The surface this nanobody covers lies on an HTH asnC-type domain-containing protein from Pseudomonadota. It takes in one face of a helix, a neighbouring strand and the adjoining loops, and it mixes hydrophobic side chains with acidic ones.

Target sequence: MPSLDRYDRQLLRLLQQDASQSVKQLAEAVNLSTTPCWKRLKRLADEGYIRARVALLDPEKLGLGLSVFVQVKTQRHNNAWLEDFARKVMSFEEVVEFYRMSGEWDYMLRVVVRDIAAYDAFYKRLIASVDGLSDISSNFAMEQIKNTTALPIDY

Starting nanobody: QVQLQESGGGLVQAGGSLRLSCAASGSLSGFEFLGWYRQAPGKQRELVAAIASNGALYYANSVKGRFTISRDNAANTVYLQMNSLKPEDTAVYYCNVLERLSRIKQENYWGQGTQVTVSS

This is the structural model for those sequences.
């Protein structure tokens, strides 16, 4: 299995900060000529290290600055229920992260809404669409101190 | 059911202060979130300040350092101290409570609002 070398890691680090840079700019930043840099970038993309190229938006400017961390507990653990629950939760656009958890709680959702009233509206829709929930914990993110998509690539 | 009554609004000169009060008809011990919203003419309602059940505070960027939210559990009252008021703070201010009723039920209560007008 091909491994990432030093240049591959440097390119991925730069792309996580600013993916709008030209191949020439990236090549200069990592001390490669343009052709080898382009070939590496193409390989990294073809091999799936670069999942997508997207814009990162400012949620506060869009009025979507409230994150609620929702933990869910169920007494139903059969596979059919779990698949149906996951399908229903995935249909909510407010849910931007969804994890099956170890420990006391079964699932964790990160829900993004404009305010508490919008969260309550989401909450009611969730309860109406899913049966079998025994407990729900809502933990409001009162301050977002850090939120990054950058992975800690070592080298 | 919890009923909410705001008071303390009025007309004030820019740079002045007002203290808004929100009196609840019952205990606020079961709340998830206590908040103040405001709505200026022609604008969307916005969350101004809030207290979570664990005491954590929220303030909108436009009011940080000027507004202080607090509560008095004995009086079942939430306060908004507004200092260094600006004309852009002119709005109807609403008190809001999100109350947990059971492990999976919650309810959202609103006051009728109090007008704050800041003249230049």
């Amino acid at each position: 299995m091909p491994s990432l070398d030093r240049y591959d890691r440097q390119l991925l680090r730069l792309l996580q900060q600013d993916a709008s840079q030209s191949v020439k700019q990236l090549a200069e930043a990592v001390n490669l000529s343009t052709t080898p840099c382009w070939k590496r970038l193409k390989r990294l993309a073809d091999e799936g290290y670069i999942r997508a190229r997207v814009a990162l938006l400012d949620p506060e400017k869009l009025g979507l600055g409230l994150s609620v961390f929702v933990q869910v507990k169920t007494q139903r653990h059969n596979n059919a229920w779990l698949e149906d629950f996951a399908r229903k939760v995935m249909s909510f656009e407010e849910v931007v992260e969804f994890y099956r958890m170890s420990g006391e709680w079964d699932y964790m959702l990160r829900v993004v809404v404009r305010d508490i009233a919008a969260y309550d509206a989401f909450y009611k829709r969730l309860i109406a669409s899913v049966d079998g929930l025994s407990d729900i914990s809502s933990n409001f993110a009162m301050e977002q101190i850090k939120n990054t998509t950058a992975l800690p690539i070592d080298y | 059911q919890v009923q909410l009554q705001e008071s303390g609004g009025g007309l004030v000169q820019a740079g002045g202060s007002l203290r808004l009060s929100c009196a609840a008809s019952g205990s606020l011990s079961g709340f998830e979130f206590l908040g103040w919203y405001r709505q200026a003419p022609g604008k969307q309602r916005e969350l101004v300040a809030a207290i979570a059940s664990n005491g954590a505070l929220y303030y909108a960027n436009s009011v940080k350092g000027r507004f202080t939210i607090s509560r008095d559990n004995a009086a079942n009252t939430v306060y908004l101290q507004m200092n260094s008021l600006k004309p852009e703070d002119t709005a109807v201010y609403y008190c809001n409570v999100l109350e947990r009723l059971s492990r999976i039920k919650q309810e959202n209560y609103w006051g009728q609002g109090t007008q704050v007008t800041v003249s230049s």

The structures and binding outcomes here are all computed, and none has been checked by experiment. Numbering runs sequentially along each chain and follows no antibody scheme.

In the starting model, binder F33 and L98 lie against target I116 and F140, while CDR2 gathers around target M142. CDR3 spans the helix, at target D120 and Y123, and the strand, at target D135 and I136. Each mutant carries replacements in the binder and is compared with the template, the best design so far.

## Mutant 1: F33W, A52M and N108R

Should F33W, A52M and N108R be made together, recognition of the target is predicted to deteriorate sharply. In the template, F33 touches target I116, F140 and M142, A52 also meets M142, and N108 rests on target D120. All three side chains grow, and the mutant cannot be placed reliably on the target, so this result alone cannot assign blame. The starting design remains the template.

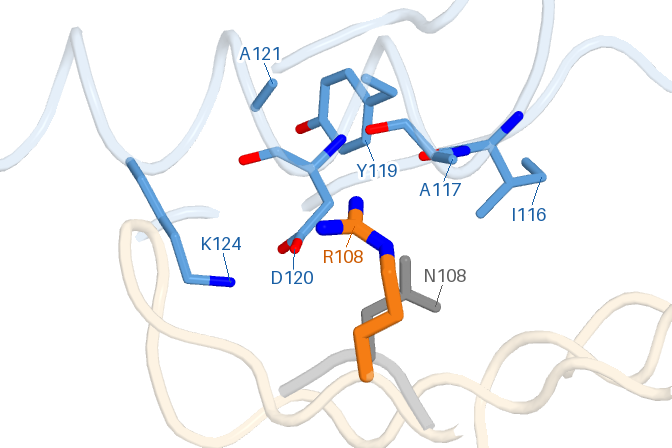
N108R laid onto the template's pose near target I116, A117, D120 and K124, with the old side chain gray, the new one orange and target residues blue. In every panel, a dashed line is a polar contact in that particular model; some don't hold up in repeat predictions, and the text doesn't count them.

## Mutant 2: R103L

A change is made to CDR3: R103L. The predicted outcome for binding is a steep decline. R103 lies against target D135 and forms a salt bridge with it. Leucine cannot pair with a carboxylate, which plausibly explains why no convincing complex emerges. The arginine stays.

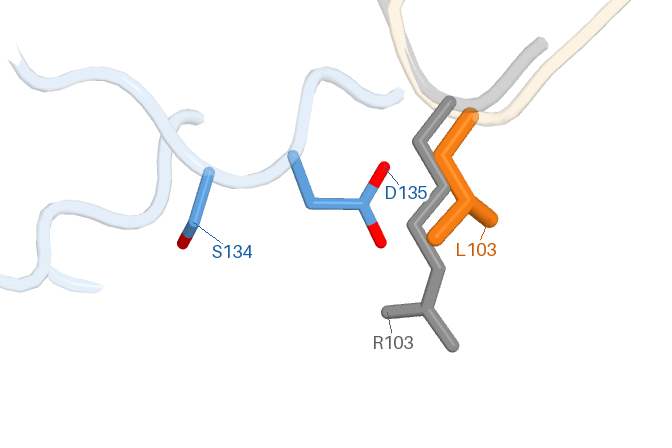
R103L beside target S134 and D135.

## Mutant 3: R100F

The way I see it, R100F is a large predicted loss for binding. R100 makes its own salt bridge to target D135 and donates a hydrogen bond to the backbone of target I136. A phenyl ring can do neither, and the mutant's position becomes uncertain. I infer that this stretch of strand wants both arginines, and the template keeps them.

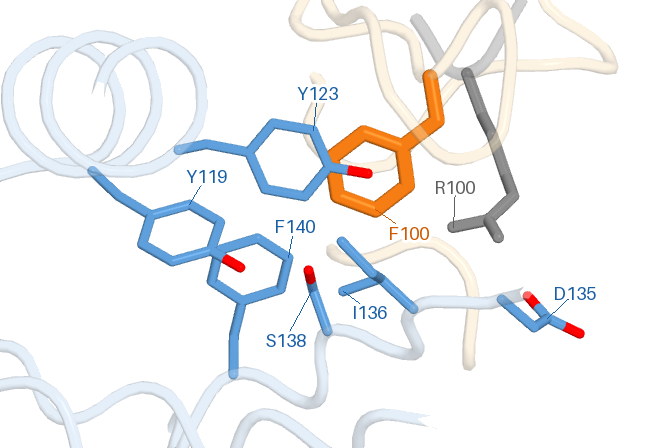
R100F laid onto the template's pose, near target Y123, D135 and I136.

## Mutant 4: L98I

Should L98I be made, recognition is expected to deteriorate severely. L98 fits against target I116, D120 and F140, whereas the mutant has no dependable binding mode. Isoleucine is the same size and similarly hydrophobic, so I suspect shape: branching next to the backbone puts its bulk in a different place. Leucine is retained.

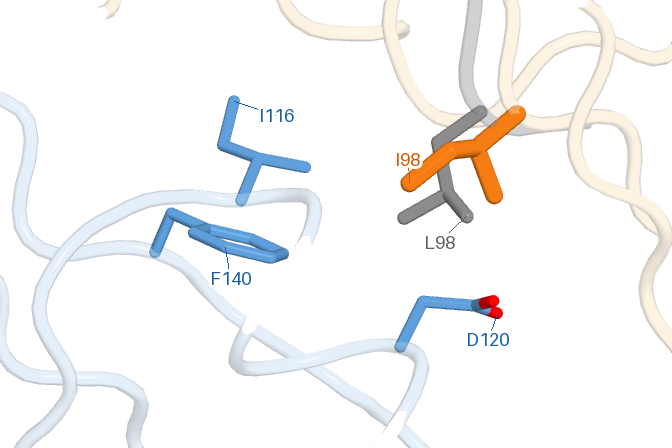
L98I with target I116, D120 and F140.

## Mutant 5: Q106W

The binder receives Q106W, and the computed outcome is a large decline in binding. Q106 hydrogen-bonds to target D120 and leans on target Y123, both on the helix. With tryptophan there is no trustworthy complex to inspect, but the indole may be too bulky for this spot. The template is unchanged.

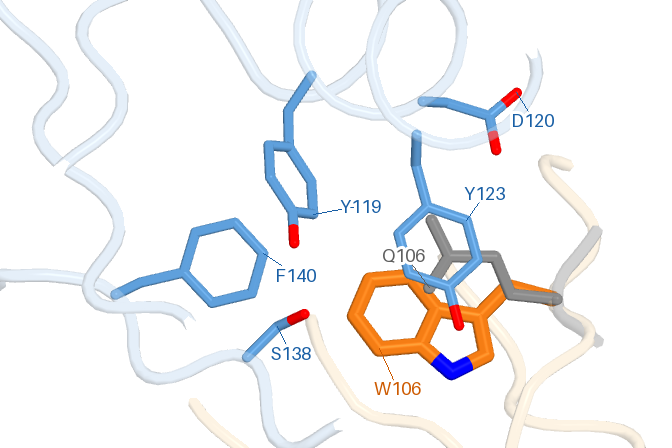
Q106W among target Y119, D120, Y123 and F140.

## Mutant 6: Q106H

As I read it, Q106H is close to a non-event for predicted binding. Histidine preserves the hydrogen bond to target D120 and the contact with target Y123, and adds some packing against D120. A compact polar ring seems able to do the glutamine's job. With no clear advantage, the template keeps Q106.

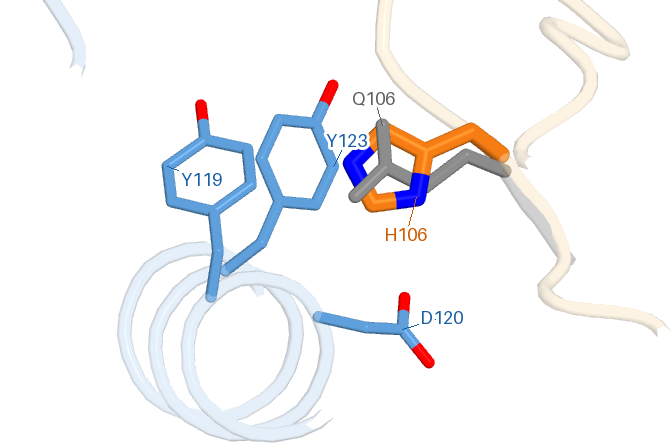
Q106H next to target Y119, D120 and Y123.

## Mutant 7: Y58V

Should Y58V be made in CDR2, modelled recognition will fall off badly. Y58 lies against target M142, and with valine the nanobody finds no well-defined placement. A short, branched side chain probably cannot reach the methionine. The replacement is dropped.

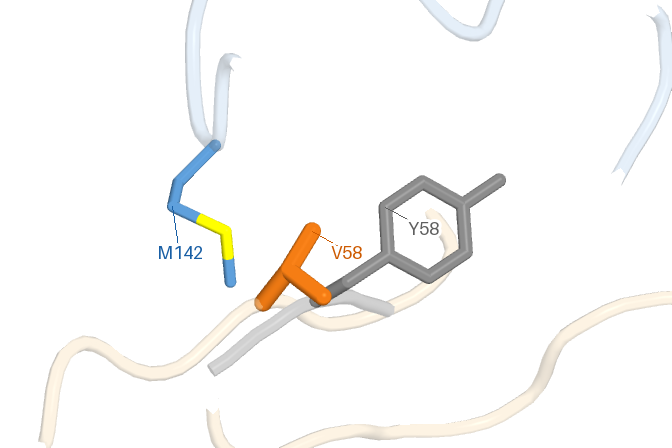
Y58V beside target M142.

## Mutant 8: L98V

A change is made near the base of CDR3: L98V. The expected outcome for binding is a severe decline. No credible complex remains to show what becomes of leucine's contacts with target I116, D120 and F140. Valine shares isoleucine's early branch and is smaller, which supports the idea that reach and shape matter here. L98 stays.

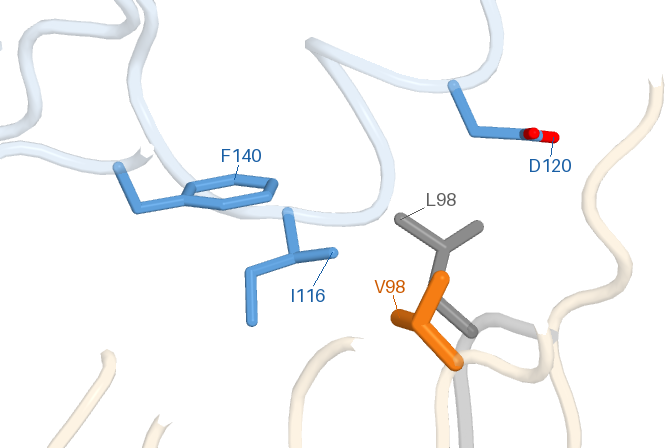
L98V facing target I116, D120 and F140.

## Mutant 9: N108R

To my eye, N108R alone is a heavy loss for predicted binding. N108 touches target D120, so a salt bridge might seem within reach, yet the mutant has no reliable pose. Perhaps the long, charged side chain sits poorly beside target I116 and A117. This replacement could account for mutant 1 by itself, and it is not kept.

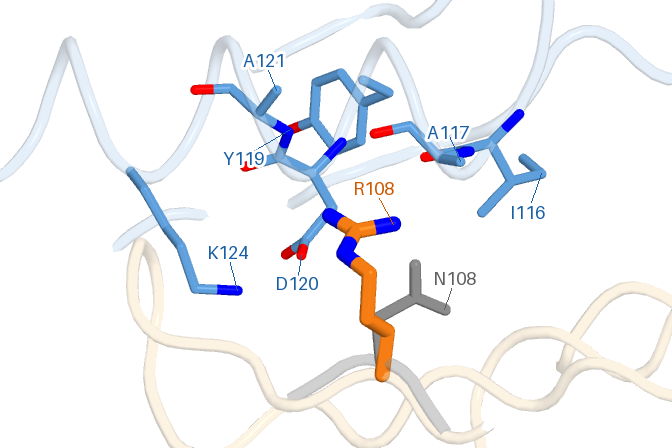
N108R laid onto the template's pose, with target I116, A117, D120 and K124.

## Mutant 10: Y58K

Should Y58K be made, recognition of the target is predicted to improve. Lysine maintains the tyrosine's contact with target M142 and adds a hydrogen bond to the backbone of target G65. Elsewhere, binder F33 gains a contact with target L66. Lysine's methylene chain probably supplies the reach that valine lacks, while its amine suits a backbone carbonyl. This mutant becomes the template.

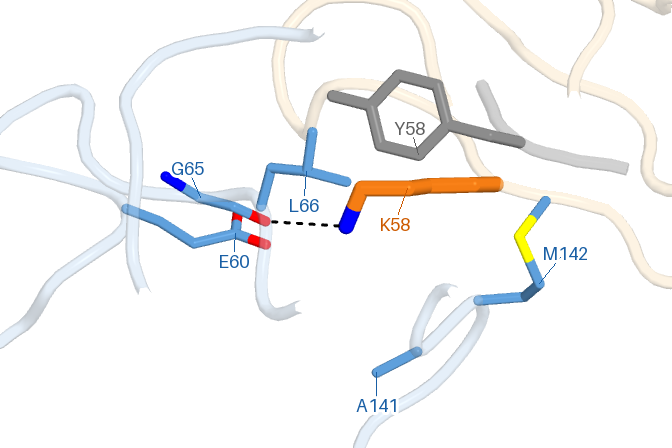
Y58K with target G65, L66 and M142.

## Mutant 11: F33W, I104L and Q106H

Three changes are made to the binder: F33W, I104L and Q106H. The predicted outcome for binding is an improvement. W33 covers the same target residues as the phenylalanine, namely L66, I116, F140 and M142, and H106 keeps the contact with target Y123. L104 holds on to target D135 and I136 and extends to I127, L133 and S134, though it gives up a backbone hydrogen bond to Y123. Binder K58 also loses its bond to target G65.

The wider hydrophobic contact at L104 is a tempting explanation, but the replacements arrive together and none can claim the credit. All three enter the template.

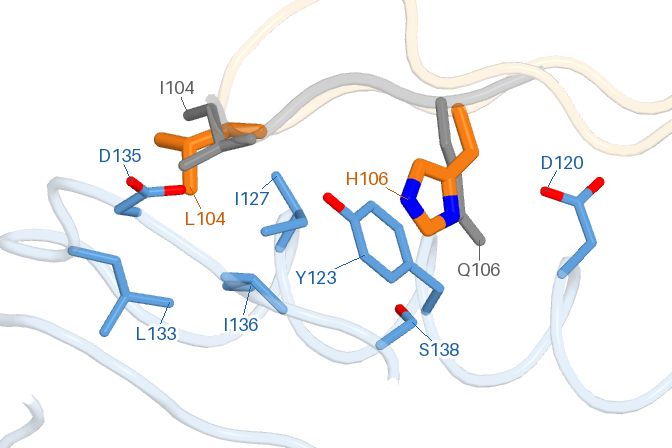
I104L and Q106H with target D120, Y123, I127, L133 and I136.

## Mutant 12: N96I, L98W and H106I

The way I see it, combining N96I, L98W and H106I is a loss for modelled binding. I96 packs against target I116, which the asparagine only grazes. W98 keeps target I116 and F140, trades Y119 for S138, and hydrogen-bonds to D120. I106 touches target D120 as well as Y123.

Binder K58, N61 and N108 gain hydrogen bonds, while W33 loses target L66. So many added contacts do not readily explain a decline, and no single replacement is isolated. The template stands.

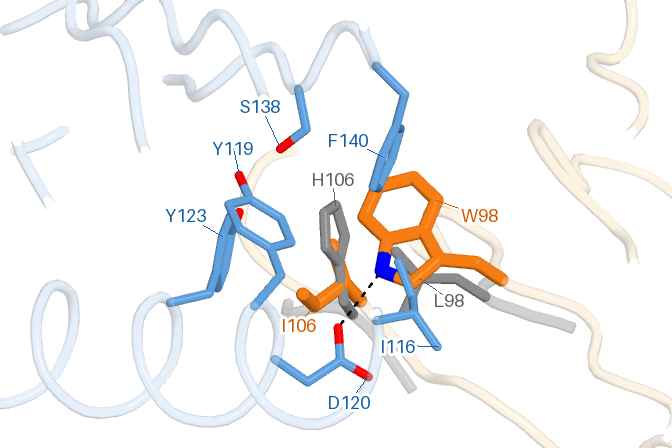
L98W and H106I among target I116, D120, Y123, S138 and F140.

## Mutant 13: L28I, A56G and K105S

Should L28I, A56G and K105S be made, recognition is expected to continue essentially unaltered. Binder position 28 has no lasting contact either way, G56 largely lets go of target M142, and S105 makes a backbone hydrogen bond to target Y123, which the lysine only brushes. Other contacts shift both ways: binder R100 bonds to the backbone of target I136, for example, but binder E107 approaches the like charge of target D120. These effects may cancel, and nothing is carried forward.

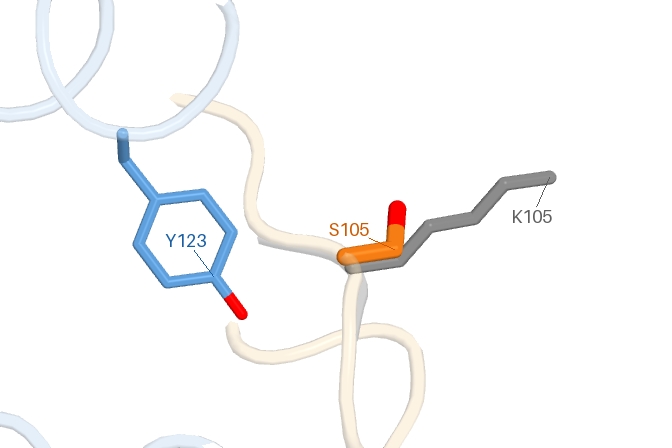
K105S beside target Y123.

## Mutant 14: N108L

A change is made to the binder: N108L. The computed outcome for binding is an improvement. Where asparagine meets only target D120, leucine also covers I116 and A117. Nearby, binder L104 regains the backbone hydrogen bond to target Y123, and H106 picks up target Y119. Taken with N108R, this suggests that the start of the helix prefers a medium-sized hydrophobic partner, despite its aspartate. L108 joins the template.

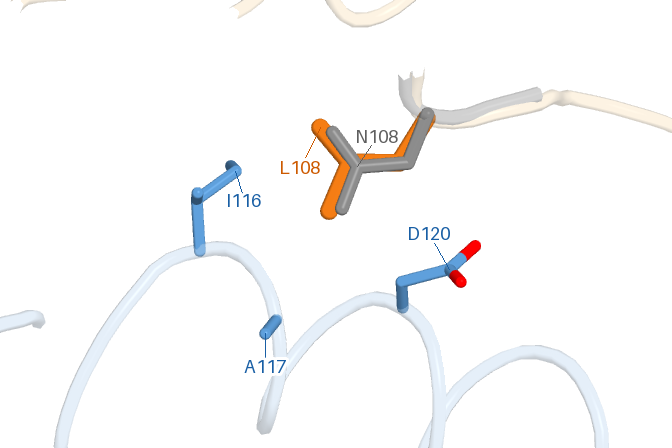
N108L against target I116, A117 and D120.

## Mutant 15: I51F

In my view, I51F is a non-event for predicted binding. Isoleucine and phenylalanine alike only skim target M142, so the larger side chain in CDR2 appears to add no useful interface. The template keeps I51.

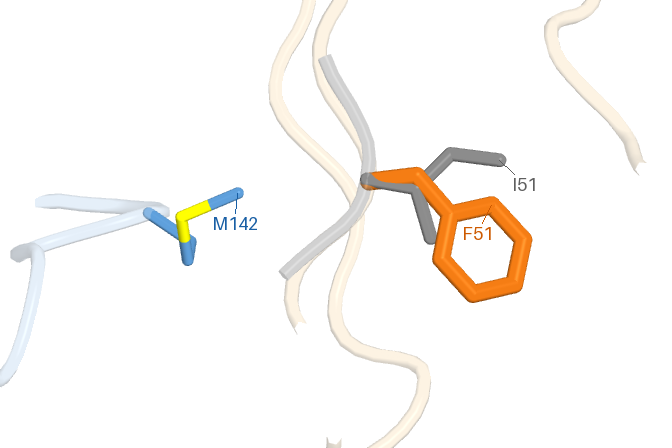
I51F near target M142.

## Mutant 16: A56G

Should A56G be made alone, modelled recognition will stay about the same. The alanine methyl rests on target M142, and glycine scarcely reaches it. That contact seems dispensable, perhaps because binder W33, A52 and K58 also surround the methionine. A56 is retained.

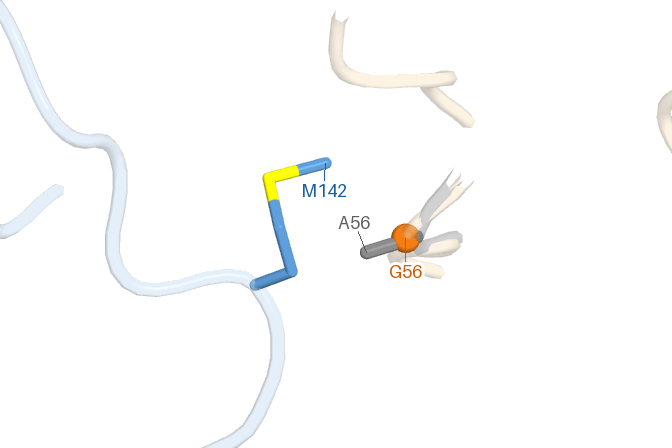
A56G beside target M142.

## What this target wants

The best design overall is mutant 14, which carries F33W, Y58K, I104L, Q106H and N108L. It is predicted to bind far better than the starting nanobody, and its interface is modelled with confidence.

Final nanobody: QVQLQESGGGLVQAGGSLRLSCAASGSLSGFEWLGWYRQAPGKQRELVAAIASNGALKYANSVKGRFTISRDNAANTVYLQMNSLKPEDTAVYYCNVLERLSRLKHELYWGQGTQVTVSS

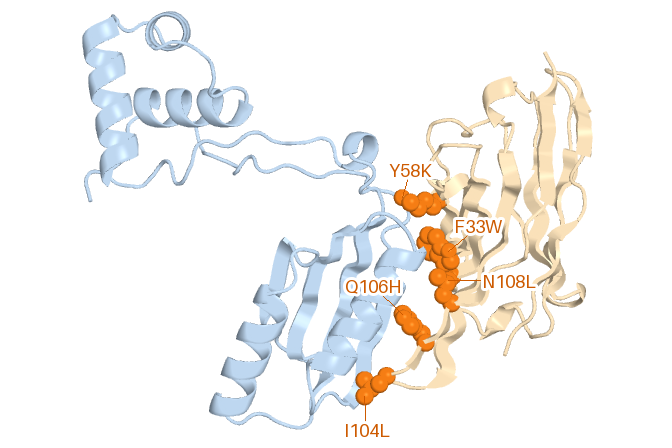
The whole final complex, with the target pale blue, the binder pale orange and the side chains that differ from the start as orange spheres.

The predictions favor well-fitted hydrophobic cover over the target's nonpolar patches. That means an aromatic residue at binder position 33 for target L66, I116, F140 and M142, leucine at 98 for target I116 and F140, and leucine at 108 for target I116 and A117. Framework Y37 and W110 complete the cover of I116. Leucine at binder 104 reaches target I127 and L133, although it and W33 are favored only as part of a combination.

Around this core, they favor specific polar partners: arginines at binder 100 and 103 beside target D135, glutamine or histidine at 106 for target D120 and Y123, and lysine at 58, long enough to touch target M142 and reach the backbone of G65. In the final model, binder Q44 also hydrogen-bonds to target R114, and binder E107 pairs with target K124.

On the binder, the predictions argue against hydrophobic replacements for either arginine, isoleucine or valine at 98, valine at 58, tryptophan at 106 and arginine at 108. The replacements tried at 28, 51, 56 and 105 make little predicted difference.